# Tuning a minibinder against a Death-on-curing family protein

The target is a Death-on-curing family protein from *Actinomyces*.

Target sequence: MTTDPSDKLFEFAVCYARTECSGSLISEHKLRSACGRPFQTFDGSLLHPTVVSQAAALLEGIVLAHAFDDGNKRTGWMTLIYFLACHRQTLRGISDAEGEEVVVSVVTHNLPLADFAGWIAQHLVPLTE

Starting binder sequence: SDSTASPFAKAVYFALKNAYKKNDKNPDDKKLLREAFAFIEREYPDEPLYEKVKEAYEKVMSQ

Structure prediction before any mutation:
């Protein structure tokens, strides 16, 4: 175990926001907190017990943290895709417009987080056979 | 940016560019990138970013 998985998410988000969104990190502690959400435990058990619930919490956490001066939604979306890829999965059949709409729905609370996890599960496919 | 490219292909393209810049030698990272590229070849035959992804992939795997 050479790299903490939350550190990998943090590094991806910072790099993506800077290079693809021209977004500067303005709060390191908020981003670290958001990237830690998939791994949170309570009383020895995962707070988010499935990969899809972890992915949903990650996206919501990054976007609502506002840890960047720009690109929070785009960074959250791409970090979710990266997180799923680390679990050898991806979302199939999702356009950029669909991704943008679902992210807005999550962070405005028009789509409950559990329903967002269900939406992820509906589109989830393995990278390999 | 080009809105016709799939979100997954955009993420893979970014990851490949970053891996090349960092001279990433980690075999787990390379394995993930190989699997991701294979998925694009199999599932997205008309991906607008395909040629750019392929070029970046070949550079990463050859360093």
């Amino acid at each position: 175990m050479t790299t903490d998985p939350s550190d990998k998410l943090f590094e991806f988000a910072v790099c993506y926001a800077r290079t693809e969104c021209s977004g500067s990190l303005i709060s390191e502690h908020k981003l670290r907190s958001a990237c830690g959400r998939p791994f949170q435990t309570f009383d020895g058990s995962l707070l988010h017990p499935t990969v899809v619930s972890q992915a949903a919490a990650l996206l919501e956490g990054i976007v609502l943290a506002h840890a960047f001066d720009d690109g929070n939604k785009r960074t959250g979306w791409m970090t979710l895709i990266y997180f799923l890829a680390c679990h050898r999965q991806t979302l199939r059949g999702i356009s950029d417009a669909e991704g943008e709409e679902v992210v807005v729905s999550v962070v405005t609370h028009n789509l409950p987080l559990a329903d967002f996890a269900g939406w992820i599960a509906q589109h989830l496919v393995p990278l390999t056979e | 940016s080009d809105s016709t490219a799939s979100p997954f292909a955009k993420a893979v393209y970014f990851a490949l560019k970053n891996a090349y810049k960092k001279n990433d030698k980690n075999p787990d990272d390379k394995k993930l990138l190989r699997e991701a590229f294979a998925f694009i070849e199999r599932e997205y035959p008309d991906e607008p970013l395909y040629e750019k992804v392929k070029e970046a992939y070949e550079k990463v795997m050859s360093q």

Every structure and outcome here is a computed prediction, not a laboratory measurement.

## Contacts along the two binder helices

On the binder's second helix, Leu32 rests against the target's Ala85, Cys86 and Arg88, while Ala36 grazes target Leu127. Would L32H with A36G make the binder better? Probably not; it looks far worse, and the start remains the running best. His32 only brushes Cys86, and Gly36 makes no lasting contact. Lost hydrophobic packing or a helix loosened by glycine could be responsible.

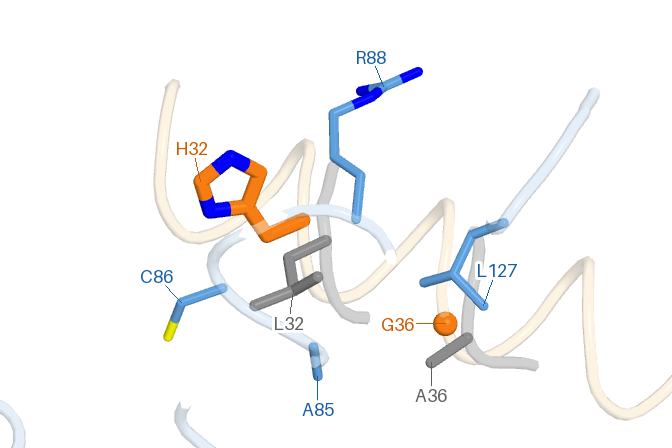
L32H and A36G, with old side chains in gray, new ones in orange, and target Ala85, Cys86, Arg88 and Leu127 in blue. Each close-up shows one of several predicted models, with close polar atoms joined by dashes; the description keeps to bonds found in a majority of the models.

Binder Glu43 forms a salt bridge with target Arg92, so if I introduce E43S, does binding go down? No, it is predicted to hold steady, though the swap is not kept. Ser43 hydrogen-bonds to the same arginine, which may make up for the lost charge pair.

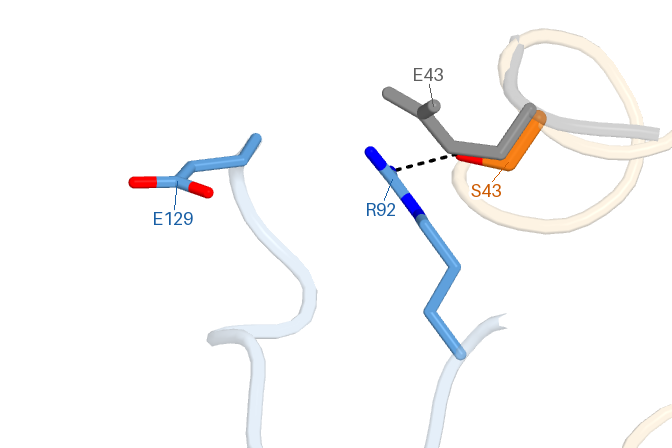
E43S with target Arg92 and Glu129.

On the binder's first helix, Pro7 touches target Trp77 and Asp96, and Phe14 lies against target Phe12, Cys15, Tyr16 and Glu20. Will the target be bound less tightly after P7V and F14N? Yes, far less tightly, by prediction. This candidate cannot be placed reliably on the target, and neither swap can be singled out.

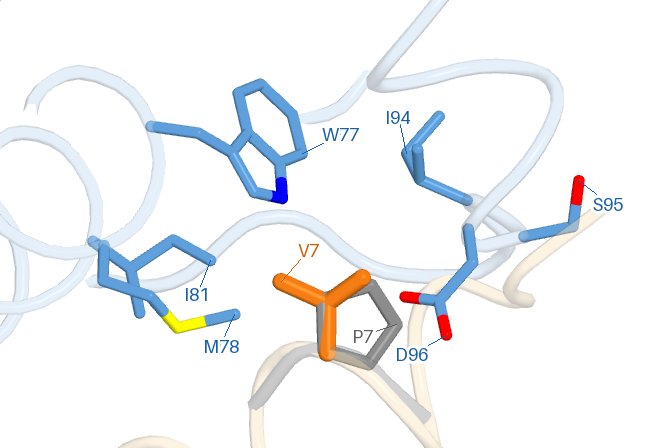
P7V overlaid on the earlier design's pose, near target Trp77, Met78 and Asp96.

Binder Phe39, on the second helix, covers the target's Thr90, Val125 and Leu127. Would F39V improve the binder? Probably not; it looks much worse. No dependable binding arrangement emerges, perhaps because valine is too short to span this patch.

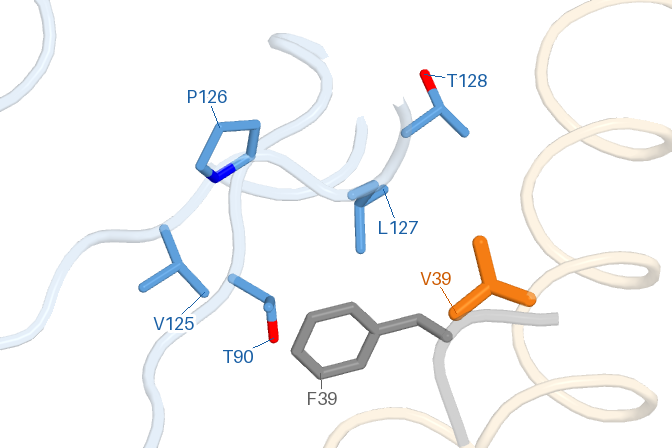
F39V with target Thr90, Val125 and Leu127.

Binder Phe8 joins Phe39 against target Thr90 and Leu127, so if I introduce F8K and F39I, does binding go down? Yes, predicted binding drops sharply. The binder's placement becomes uncertain, plausibly because two aromatic rings leave the same patch and a charge arrives.

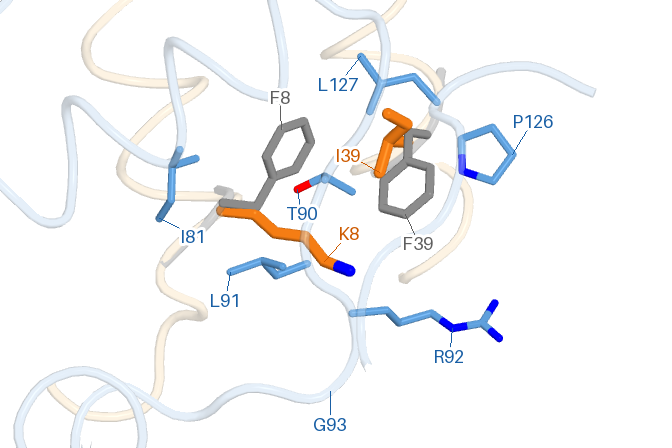
F8K and F39I overlaid on the earlier design's pose, near target Ile81, Thr90 and Leu127.

## The second helix, around target Arg88 and Leu127

Binder Leu32 sits against target Ala85, Cys86 and Arg88. Will the target be held less tightly after L32R? Yes, the modelled hold is far weaker. Arg32 hydrogen-bonds to the Cys86 backbone, but that probably cannot repay the lost packing and a positive charge beside Arg88.

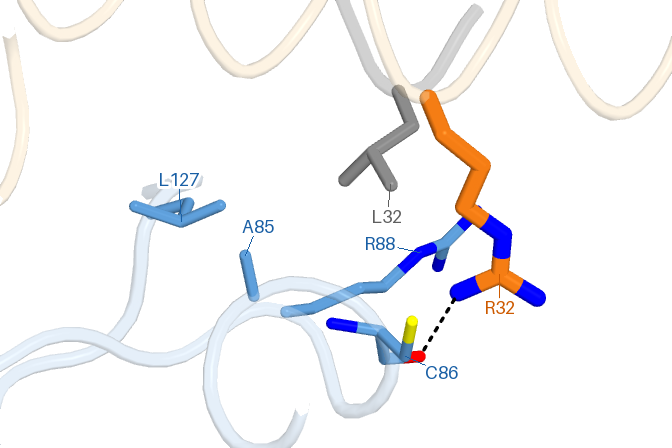
L32R with target Ala85, Cys86 and Arg88.

Binder Asp29 pairs with target Lys8, about a helical turn from where Leu32 meets target Ala85, Cys86 and Arg88. Would D29F with L32H make a better binder? Probably not; this candidate looks far worse. Phe29 finds no stable partner, and His32 keeps only the Arg88 contact. Either the missing salt bridge or the thinner packing could contribute.

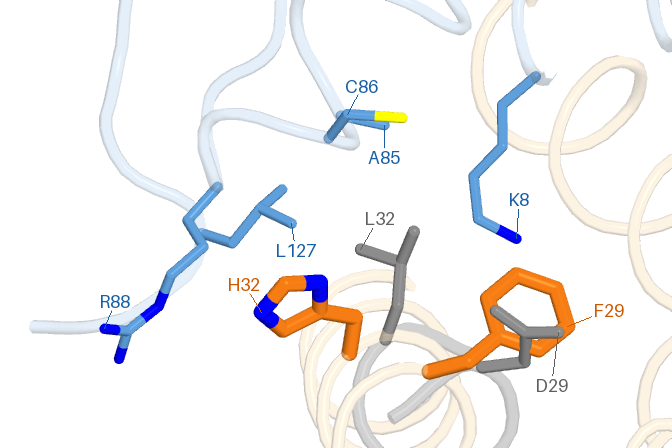
D29F and L32H with target Lys8, Ala85, Cys86 and Arg88.

Binder Glu35 bridges to target Arg88 and touches Thr128, while binder Glu43 bridges to target Arg92. If I introduce E35T and E43Y, does binding go down? Yes, it is predicted to fall steeply. Thr35 reaches target Leu127 and hydrogen-bonds to Glu129, but Tyr43 only skims Arg92 and Thr128. Both salt bridges vanish, as does binder Arg42's hydrogen bond to the Leu127 backbone, probably outweighing the gains.

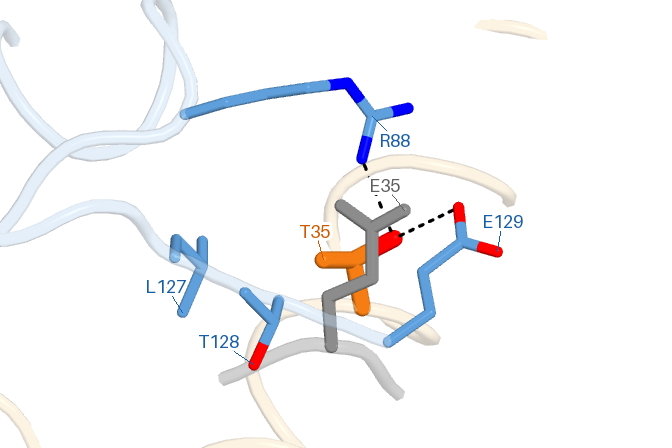
E35T with target Arg88, Leu127, Thr128 and Glu129.

The ring of binder Phe39 lies across target Thr90, Val125 and Leu127. Will the target be bound less tightly after F39L? Yes, much less tightly in the prediction. No trustworthy placement results, suggesting that being hydrophobic is not enough here.

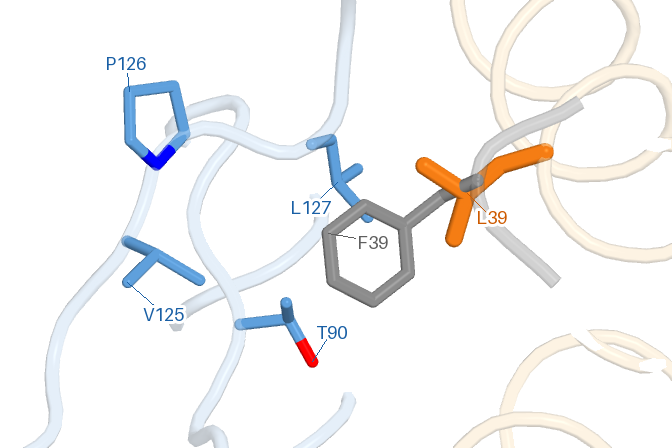
F39L with target Thr90, Val125 and Leu127.

F39I alone offers the same target residues, Thr90, Val125 and Leu127, a differently branched side chain. Would it make the binder better? Probably not; it looks far worse, and the complex is again uncertain. Valine, leucine and isoleucine all fall short, so the patch seems to need phenylalanine's broad, flat ring.

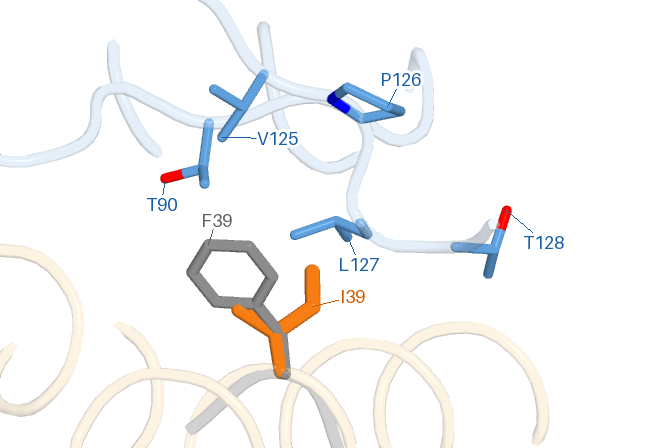
F39I overlaid on the earlier design's pose, near target Thr90, Val125 and Leu127.

Binder Lys10 pairs with target Asp96, and binder Leu32 touches target Ala85, Cys86 and Arg88. If I introduce K10R and L32F, does binding go down? Yes, predicted binding drops. Arg10 keeps the salt bridge, and Phe32 adds target Tyr82 to leucine's partners. Other contacts come and go without clearly explaining the decline.

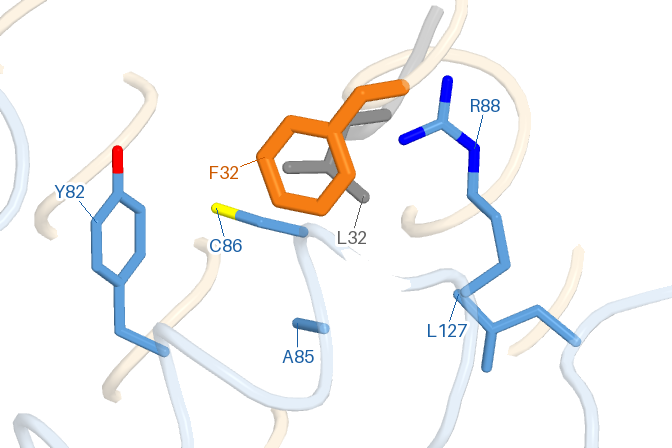
L32F with target Tyr82, Ala85, Cys86 and Arg88.

L32K puts lysine where the binder's leucine meets target Ala85, Cys86 and Arg88. Will the target be bound less tightly? Yes, the computed binding is weaker. Lys32 leans on Cys86 and hydrogen-bonds to its backbone but gives up the other partners. An uncharged side chain of leucine's shape appears to fit better.

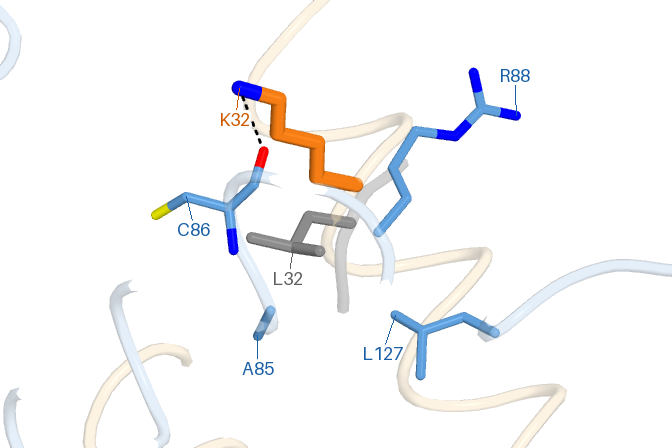
L32K with target Ala85, Cys86 and Arg88.

## The binder near target Asp96 and Lys8

Binder Ser3 makes only glancing contact with target Asp96. Would S3N make the binder better? Probably not; it looks unchanged and is not carried forward. Asn3 touches Asp96 just as lightly, so exchanging these small polar side chains seems to matter little.

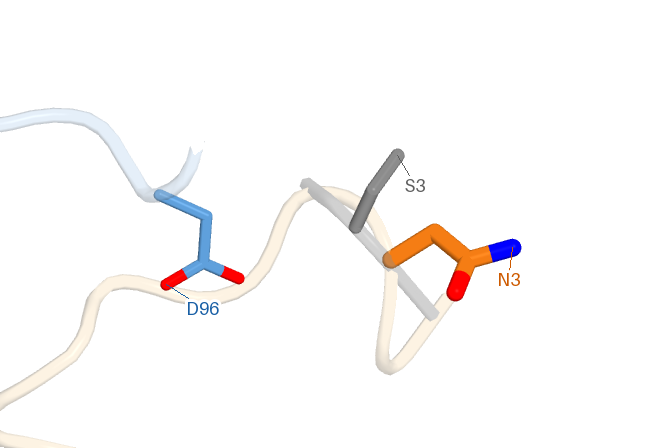
S3N with target Asp96.

Binder Asp29 forms a salt bridge with target Lys8, so if I introduce D29V, does binding go down? No, it is expected to hold steady, and the start is still the running best. Val29 has no consistent partner, while binder Lys10 gains packing against target Asp96. The Lys8 bridge appears dispensable, so its loss alone is unlikely to explain the result for D29F with L32H.

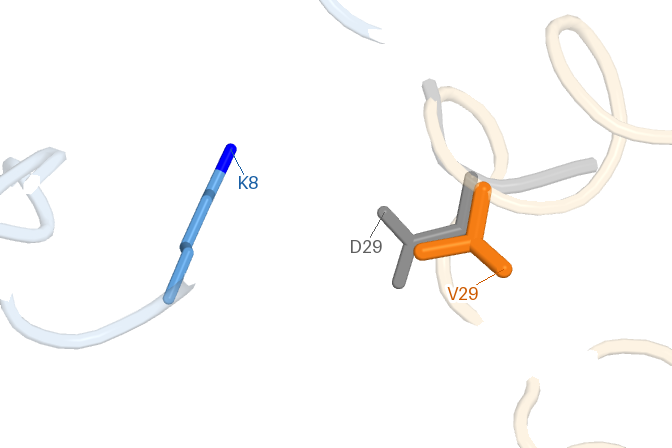
D29V with target Lys8.

## The binder against the target's helices

Binder Phe14 presses against target Phe12, Cys15, Tyr16 and Glu20. Will the target be bound less tightly after F14V? No, it is predicted to be bound far more tightly, and this candidate becomes the running best. Val14 keeps the same partners, and binder Ala15 now reaches Phe12. The smaller side chain may relieve crowding and let the helices settle together.

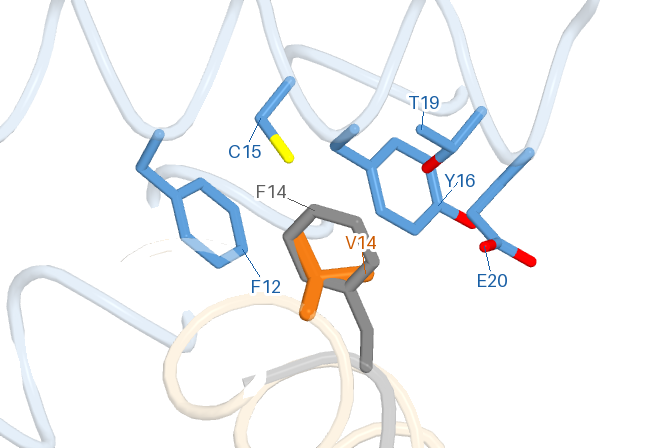
F14V with target Phe12, Cys15, Tyr16 and Glu20.

With Val14 in place, binder Ala15 touches target Phe12 and Tyr82, and binder Leu32 still meets target Ala85, Cys86 and Arg88. Would A15V with L32E improve the binder? Probably not; it looks far worse, and both swaps are dropped. Val15 keeps alanine's partners, but Glu32 merely grazes target Lys8 and Arg88. Binder Lys10 and Ala11 also lose their packing against target Met78 and Ile81, respectively. The missing leucine, extra bulk at position 15, or both could be at fault.

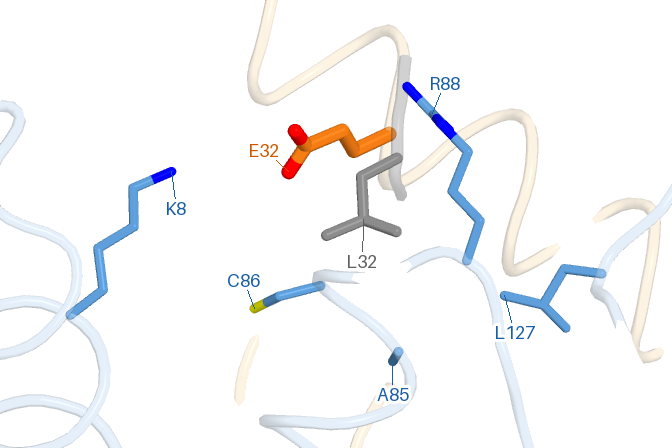
L32E with target Lys8, Ala85, Cys86 and Arg88.

In the running best, binder Pro7 touches target Met78, Ser95 and Asp96, while binder Lys10 touches Met78 and pairs with Asp96. If I introduce P7D and K10M, does binding go down? No, predicted binding goes up, and both swaps are kept. Asp7 hydrogen-bonds to target Trp77 and rests against Met78 and Ile81, while Met10 lies among target Tyr16, Glu20 and Met78. Binder Ser3 gains hydrogen bonds to target Asp96 and the Ile94 backbone. These gains may outweigh the lost salt bridge, some lost packing elsewhere and the like charges of Asp7 and Asp96, though neither swap can be credited alone.

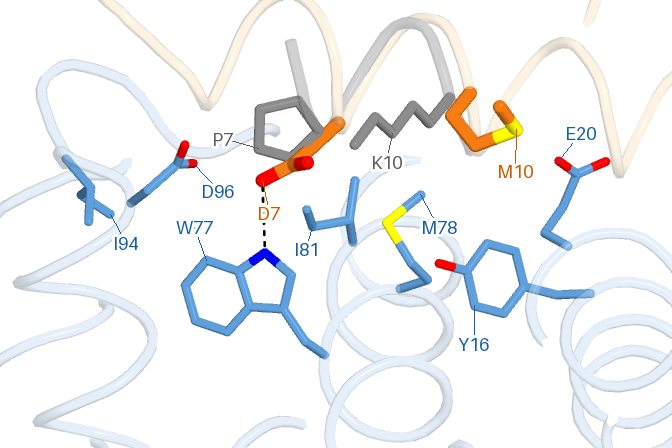
P7D and K10M with target Tyr16, Glu20, Trp77, Met78, Ile81 and Asp96.

## The whole interface

The best design overall carries P7D, K10M and F14V, and is predicted to bind far better than the start.

Final binder sequence: SDSTASDFAMAVYVALKNAYKKNDKNPDDKKLLREAFAFIEREYPDEPLYEKVKEAYEKVMSQ

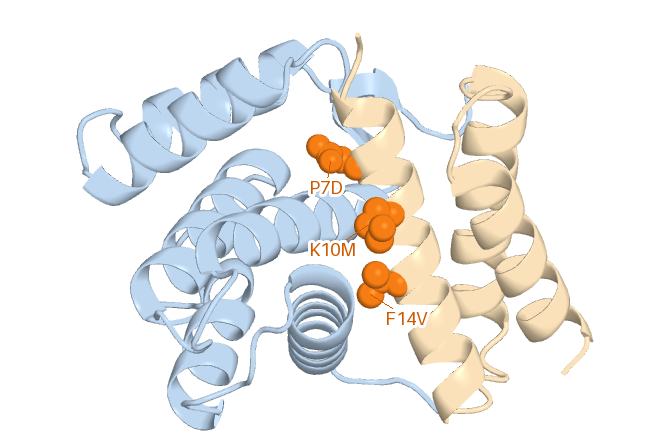
The final complex, with the target in pale blue, the binder in pale orange and side chains that differ from the start as orange spheres.

What does this target want from a binder? On the binder's first helix, the predictions favor compact valine over phenylalanine at position 14, facing target Phe12, Cys15 and Tyr16. They also favor hydrogen-bonding Asp7 together with flexible, nonpolar Met10 near target Trp77 and Met78. On the second helix, they favor aromatic Phe39 against target Thr90 and Leu127, and aliphatic Leu32 beside target Cys86 and Arg88. Binder Phe8 and Glu35 look worth keeping, although each is changed only alongside another swap.

Binder positions 3, 29 and 43 tolerate asparagine, valine and serine, respectively, in the starting design, so not every salt bridge seems essential. The predictions argue against an aliphatic side chain at position 39 and a positive charge at position 32. Less directly, since the evidence comes from paired swaps, they also discourage histidine, phenylalanine or glutamate in place of Leu32.